# Fitting a minibinder to the helices of a mobilization protein

The site on this mobilization protein from Eubacteriales poses a problem of mixed chemistry. Its helices display leucines, isoleucines and aromatic rings among charged side chains, so a binder has to cover oily surface without stranding a charge away from water. The starting point was an 80-residue helical minibinder. All structures here were computed, and all binding outcomes are predictions drawn from those models, with nothing measured.

Target sequence: MRSKTLGINVRVTPEEKEKLLKNADYCALSLSEYLRRLGLEMNVEATVREKDYRLFRQLKQLRAAIPQLEKDEIIRCIDAILKELR

Starting binder: SREEEMFRIFQAALRRIRRRRRRSGSIISLLEDMLEALEEADESFRESEISIEMLITVIDEMIEEYEEAVKKEEEEEEEQ

The predicted pose of the binder on its target:
């Protein structure tokens, strides 16, 4: 049995759409799921902020590795983190 | 000195992270502010404007700020 069968149309300005998409992405949700959870008064922050947690984990791994890395290796690690999460 | 100036710039970025967290009373995505701080630190370290010790300090402060934000948010959720 399908749990979601109906759609709702919401018209927004271009600026509003960009902000909503950014907010949904921070919660690791599609836009429609983000709006659904907000409208149902569900806690969207409990759905895990994947990019924030990933950055934190990678910073901890880098910090632990720095004593064993040369300058150019440290720079490459940072560049990889930035490339992945931008 | 250049190192002290760059350190003040990094600390300003970290204060923005802290202000963003306080404004909501809950954990909010800190991603953009942390990425900006990391990018600035990487550029300065690459150009030898900051030392490895200063880079480590910036990274440690970002980790501490994020850990505090997560811990505080988890405590508030448990109390509700």
């Amino acid at each position: 049995m399908r749990s979601k069968t109906l759609g709702i149309n919401v018209r927004v300005t271009p600026e509003e759409k960009e902000k909503l998409l950014k907010n949904a992405d921070y919660c690791a949700l599609s836009l429609s799921e983000y709006l659904r959870r907000l409208g149902l008064e569900m806690n969207v922050e409990a759905t895990v902020r994947e990019k924030d947690y990933r950055l934190f984990r990678q910073l901890k791994q880098l910090r632990a590795a720095i004593p064993q890395l040369e300058k150019d290796e440290i720079i490459r690690c940072i560049d990889a983190i930035l490339k992945e999460l931008r | 000195s250049r190192e002290e100036e760059m350190f003040r710039i990094f600390q300003a970025a970290l204060r923005r992270i802290r202000r963003r967290r306080r404004r909501s009373g809950s954990i909010i995505s800190l991603l953009e502010d942390m990425l900006e701080a990391l990018e600035e630190a990487d550029e300065s370290f690459r150009e030898s404007e900051i030392s490895i010790e200063m880079l480590i300090t910036v990274i440690d402060e970002m980790i501490e700020e994020y850990e505090e934000a997560v811990k505080k948010e988890e405590e508030e959720e448990e109390e509700q």

Each design added swaps to the working design, the best one so far, and was compared with it. Target residues are labelled as such, and all others belong to the binder.

## The contact faces of the second and third helices

The binder was first changed by R20Q/L35R, and what followed for predicted binding was severe impairment. Position 20, in helix 1, made no lasting contact either way. Leu35, in helix 2, had rested against target Leu55, Leu85 and Arg86. Arg35 instead lay by target Ile75 and Ile78 and formed a salt bridge with target Asp79, in a shifted pose. The new ion pair apparently could not repay the lost packing.

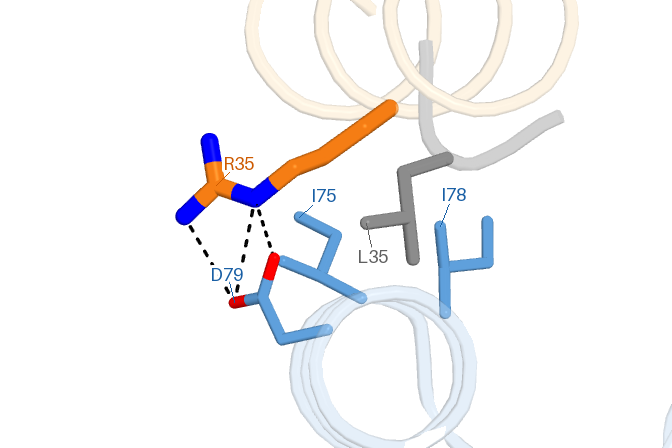
L35R near target Ile75, Ile78 and Asp79, with the old binder laid onto the new pose (old side chain gray, new one orange, target residues blue). Dashes in these pictures mark polar contacts in a single prediction; the text counts only contacts that most of the models share.

Introduced into the binder, L30G/F45G/Y66D/E73A gave a modelled affinity that was badly compromised. No reliable placement emerged. Phe45 had covered target Lys71, Ile74 and Ile75, while Tyr66, in helix 3, had leaned on target Asp52 and Phe56. Removing both rings plausibly weakened both ends of the interface, and glycine also tends to loosen helices.

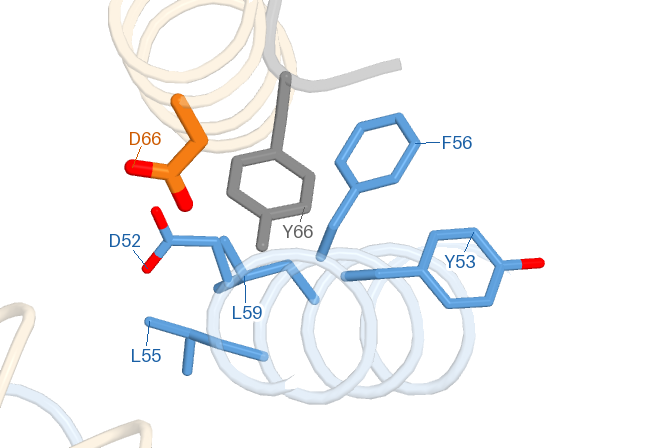
Y66D with target Asp52, Tyr53, Leu55, Phe56 and Leu59.

With L38D/D60E, binding was likely to be far poorer, and the pose was uncertain. Leu38 had nestled among target Leu59, Ile78, Ile81 and Leu82, where a carboxylate would be costly to bury. That seems the likelier cause, since the other swap retained the charge with which Asp60 had paired with target Arg63.

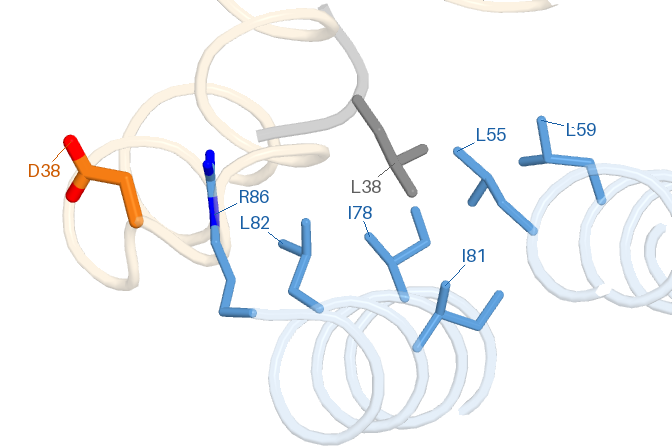
L38D laid onto the earlier pose, with target Leu55, Leu59, Ile78, Ile81, Leu82 and Arg86.

The L30V/I63V/E67L/E77Q variant's predicted affinity decreased sharply, again without a dependable pose. Ile63 had touched target Phe56, Leu59 and Lys60, and Glu67 had also met target Phe56. Leu30 and Glu77 had made little or no contact. The shorter Val63 may have left a gap, though no swap was tested alone.

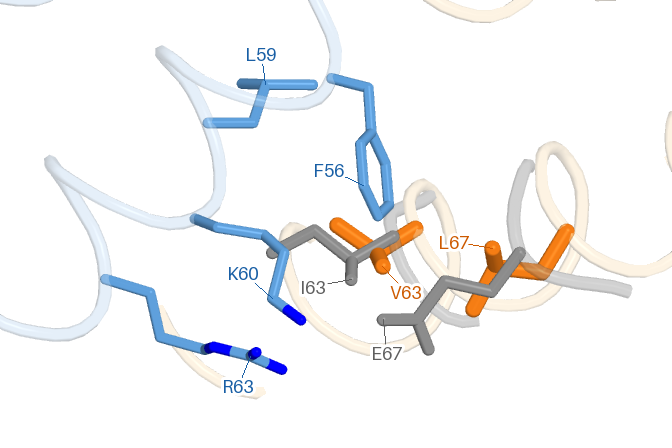
I63V/E67L with target Phe56, Leu59, Lys60 and Arg63.

Next came I27V/I28S/L35Y/Y66R, which greatly impaired computed binding and left the binder's position unresolved. The loop isoleucines had only grazed the target. More probably, tyrosine did not fit the space Leu35 had occupied, or arginine could not replace the Tyr66 ring against target Phe56.

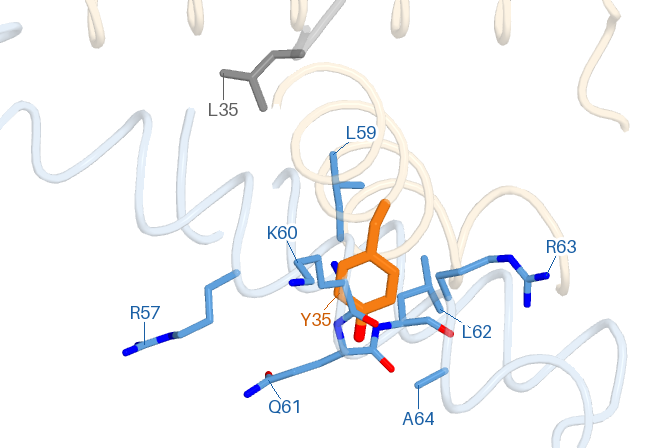
L35Y laid onto the earlier pose, with target Arg57, Leu59, Lys60, Gln61, Leu62, Arg63 and Ala64.

Introducing L30H/L31E/E32F/F45V left the expected affinity heavily compromised. His30 remained marginal, like Leu30. Leu31 had packed against target Lys51 and Leu55, whereas Glu31 lost the leucine contact and brought a negative charge close to target Asp52. Phe32 gave up the links from Glu32 to target Lys22 and Tyr26, and Val45 reached only target Ile75. Repulsion and reduced coverage may both have contributed.

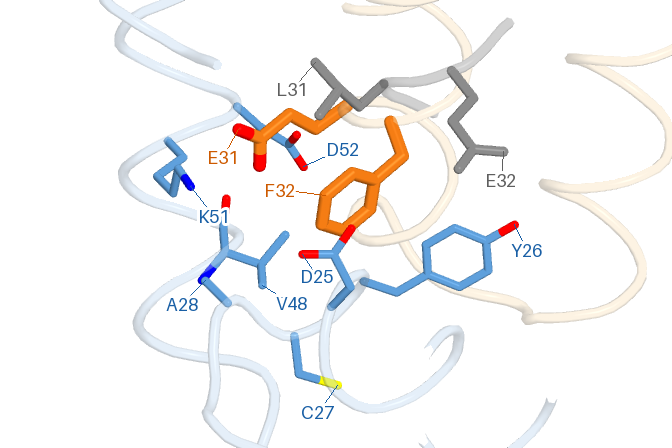
L31E/E32F with target Asp25, Tyr26, Cys27, Ala28, Val48, Lys51 and Asp52.

With R20L/L38I/I63V, binding was likely to be much poorer, and no trustworthy pose was found. Position 20 had been clear of the target, and the other swaps were conservative. However, isoleucine branches nearer the backbone than leucine, and valine is a carbon shorter than isoleucine. The surface around target Leu59, which both original residues touched, may therefore demand a precise shape.

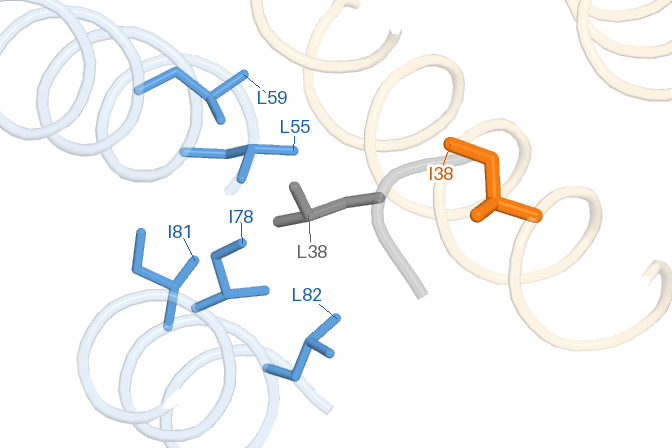
L38I laid onto the earlier pose, with target Leu55, Leu59, Ile78, Ile81 and Leu82.

## The loop and helix ends around target Asp52

The I27F/V70L variant's predicted affinity increased. Ile27, in the loop before helix 2, had only brushed target Arg49, while Phe27 lay against target Asp52. Val70, in helix 3, had no steady partner, but the longer Leu70 reached target Tyr53 and Phe56. Tyr66 also gained a hydrogen bond to target Asp52, although Glu32 lost its salt bridge. Larger side chains seemed to extend the edge of the interface, and this became the working design.

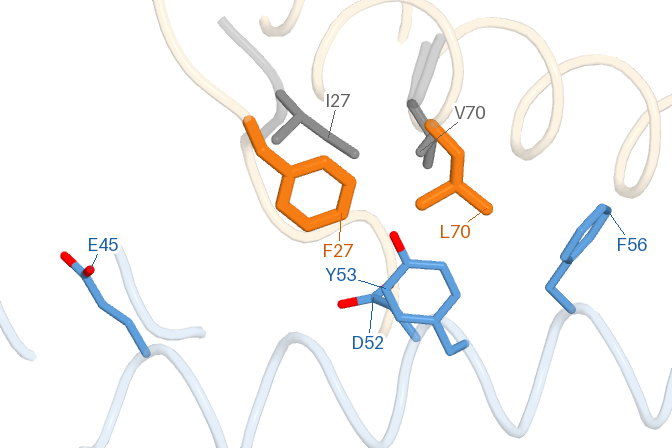
I27F/V70L with target Glu45, Asp52, Tyr53 and Phe56.

That design was changed by S29Y/L31H/M34W, and the modelled consequence was impaired binding. Ser29 had hydrogen-bonded to target Asp52, Leu31 had packed against target Lys51 and Leu55, and Met34 had skimmed the same leucine. None of the new rings held a contact, and Tyr66 lost its hydrogen bond. Added bulk apparently needed a surface within reach.

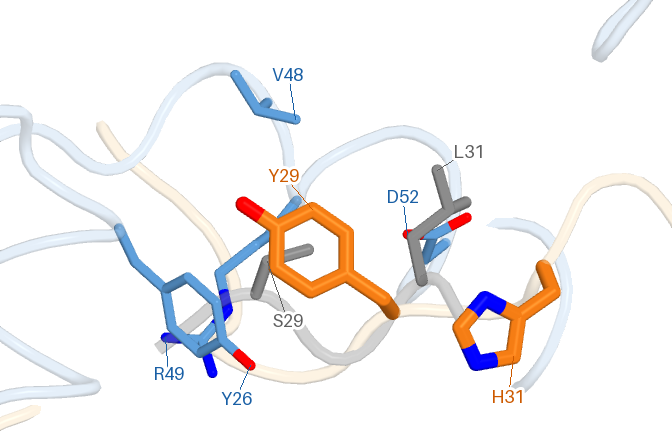
L31H and S29Y with target Tyr26, Val48, Arg49 and Asp52, the old binder laid onto the new pose.

L31F/F45Q gave a computed affinity that was severely compromised. In a shifted pose, Phe31 met target Leu55 and Leu59 but lost the contacts Leu31 had made with target Lys51 and Asp52. Gln45 kept none of the Phe45 contacts. As with glycine and valine, losing the ring at 45 probably left the target's isoleucines poorly covered.

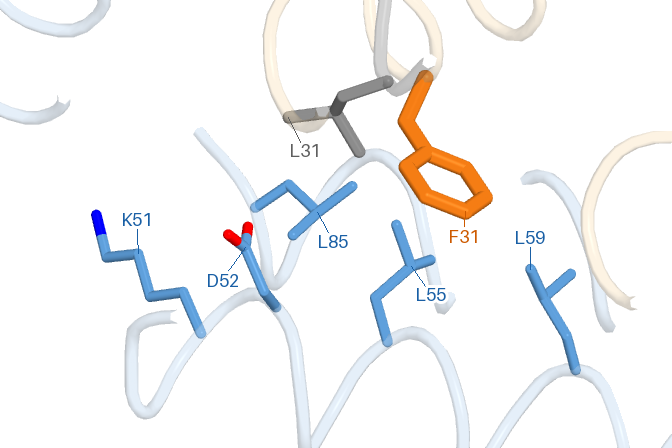
L31F with target Lys51, Asp52, Leu55, Leu59 and Leu85.

## The charged border at target Asp79

With S29E/M34Q/D42K/M62Q, binding was likely to be better. Asp42, in helix 2, had sat near the like-charged target Asp79. Lys42 formed a salt bridge with it and laid its carbon chain along target Ile75 and Ile78. Glu29 gave up the serine's hydrogen bond, while both glutamines roughly preserved the methionines' contacts. The charge reversal was the most natural explanation, though the pose also moved. All four swaps entered the working design.

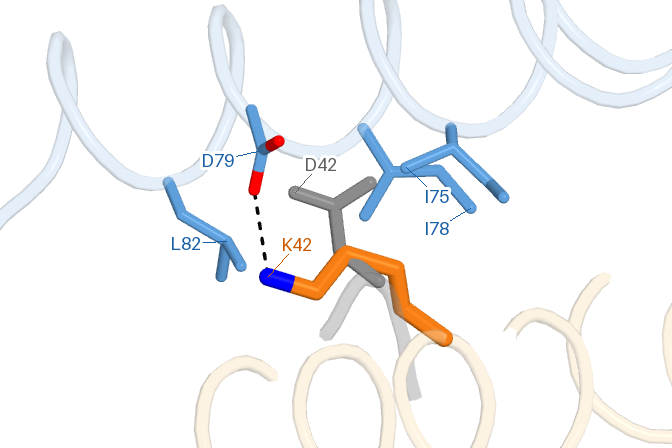
D42K with target Ile75, Ile78, Asp79 and Leu82.

The F27L/K42R variant's expected affinity decreased. Arg42 kept the salt bridge to target Asp79. Phe27, however, had by then settled against target Tyr34 and Val44, and Leu27 merely grazed target Arg49. The pose shifted and Leu31 left target Leu55, so the missing ring was the stronger suspect.

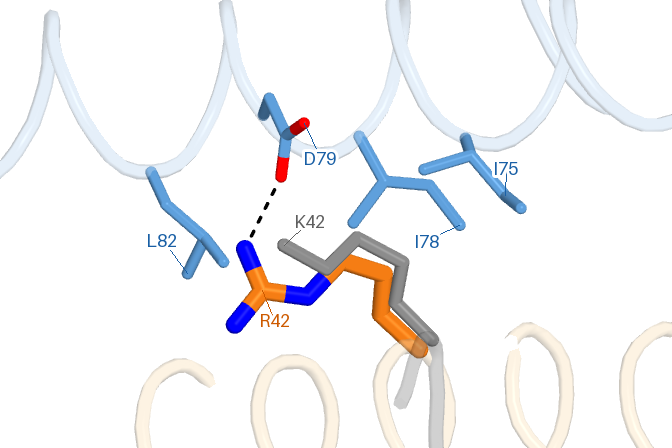
K42R with target Ile75, Ile78, Asp79 and Leu82.

## The patch around target Phe56

The working design was changed by L38I/I59L/I63A/Y66W, and a large impairment of predicted binding followed. Ile38 kept target Leu59 but lost target Ile78 and Leu82. The binder's Leu59 only skimmed the surface that Ile59 had packed against, and Ala63 retained just target Phe56. Trp66 hydrogen-bonded to the backbone of target Asp52 but lost target Leu55. The side chains remained hydrophobic, yet the shifted interface appeared looser.

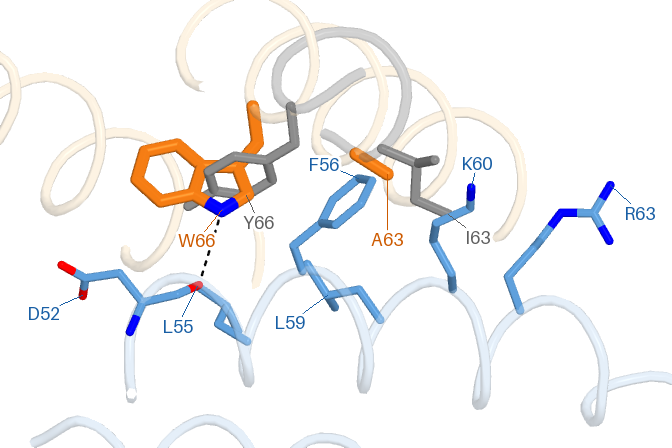
Y66W and I63A with target Asp52, Leu55, Phe56, Leu59, Lys60 and Arg63.

L31I/I63T/Y66E left the modelled affinity greatly compromised. Of the broad Leu31 contacts, Ile31 kept only target Lys51, and Thr63 lost target Leu59 and Arg63. Glu66 replaced a hydrogen bond to target Asp52 with an opposing negative charge. Poorer packing and repulsion were both plausible causes.

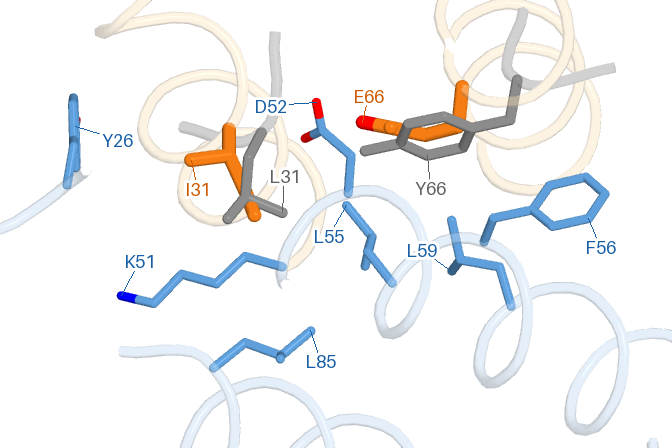
L31I and Y66E with target Tyr26, Lys51, Asp52, Leu55, Phe56, Leu59 and Leu85.

With E36D/I52A/E67L, binding was likely to be better, and these swaps joined the working design. Glu36 had hardly reached target Arg86, whereas Asp36 formed a salt bridge with it. Leu67 met target Phe56 as Glu67 had, but offered the ring a nonpolar partner. Ala52 gave up most of its contact with target Ile66, seemingly at tolerable cost. E67L had earlier appeared in a poorly scoring group, a reminder that a group's outcome does not settle each swap's worth.

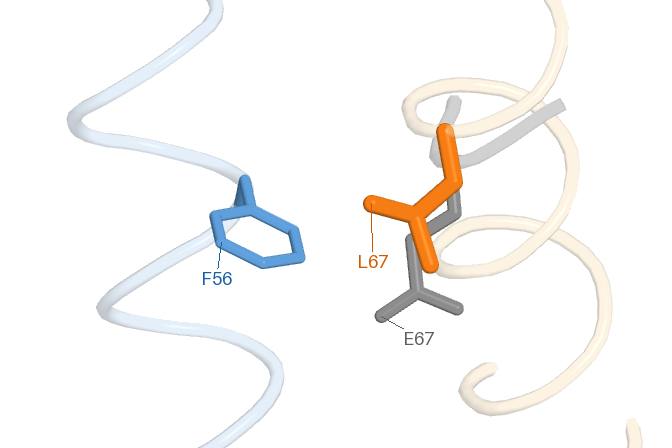
E67L with target Phe56, the old binder laid onto the new pose.

## The end of helix 2 near target Lys71

The K42R/R46Y/S48A/E77L variant's predicted affinity was roughly maintained, and the swaps were not kept. Despite a shifted pose, Arg42 preserved the lysine's contacts. Tyr46, like Arg46, touched target Ile75 and made a backbone hydrogen bond with target Lys71. Ala48 lost the serine's hydrogen bond to that lysine, and position 77 stayed clear of the target. These positions appeared fairly tolerant.

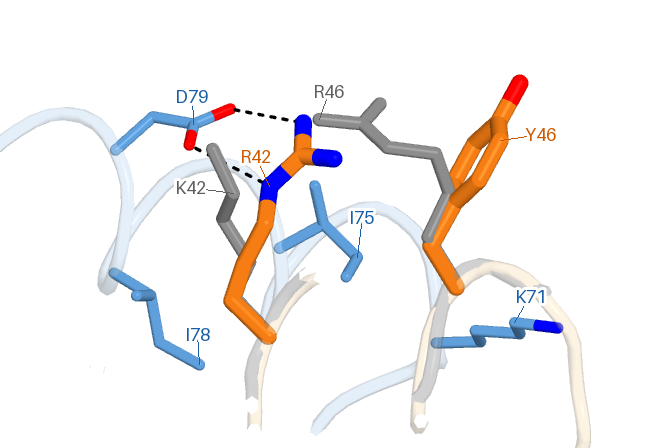
K42R/R46Y with target Lys71, Ile75, Ile78 and Asp79, the old binder laid onto the new pose.

## The whole interface

The best design carried I27F/S29E/M34Q/E36D/D42K/I52A/M62Q/E67L/V70L. It had a confidently modelled interface and was predicted to bind far better than the starting binder.

Final binder: SREEEMFRIFQAALRRIRRRRRRSGSFIELLEDQLDALEEAKESFRESEISAEMLITVIDEQIEEYLEALKKEEEEEEEQ

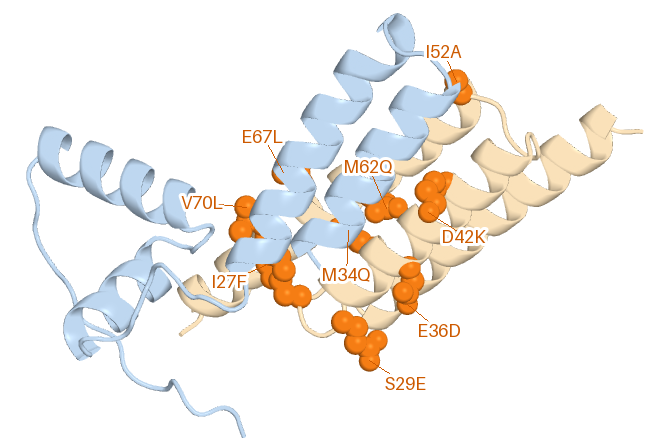
The final complex, with the target pale blue, the binder pale orange and side chains that differ from the start as orange spheres.

The predictions favored a closely fitted hydrophobic core: leucines at 31, 35 and 38 and isoleucines at 59 and 63, facing the surface around target Leu55, Leu59 and Ile78. Rings flanked it, with Phe45 over target Ile74 and Ile75, and Tyr66 against target Asp52 and Phe56. At the margins, the favored designs had a ring at 27, leucines at 67 and 70, and complementary charges: lysine or perhaps arginine at 42 for target Asp79, and acids at 36, 39 and 60 for target Arg86 and Arg63.

Because swaps came in groups, these preferences remain inferences. The predictions argued against charging the core, placing acids at 31 or 66 beside target Asp52, removing the flanking rings, and shortening or reshaping the core side chains, even by swaps that look conservative.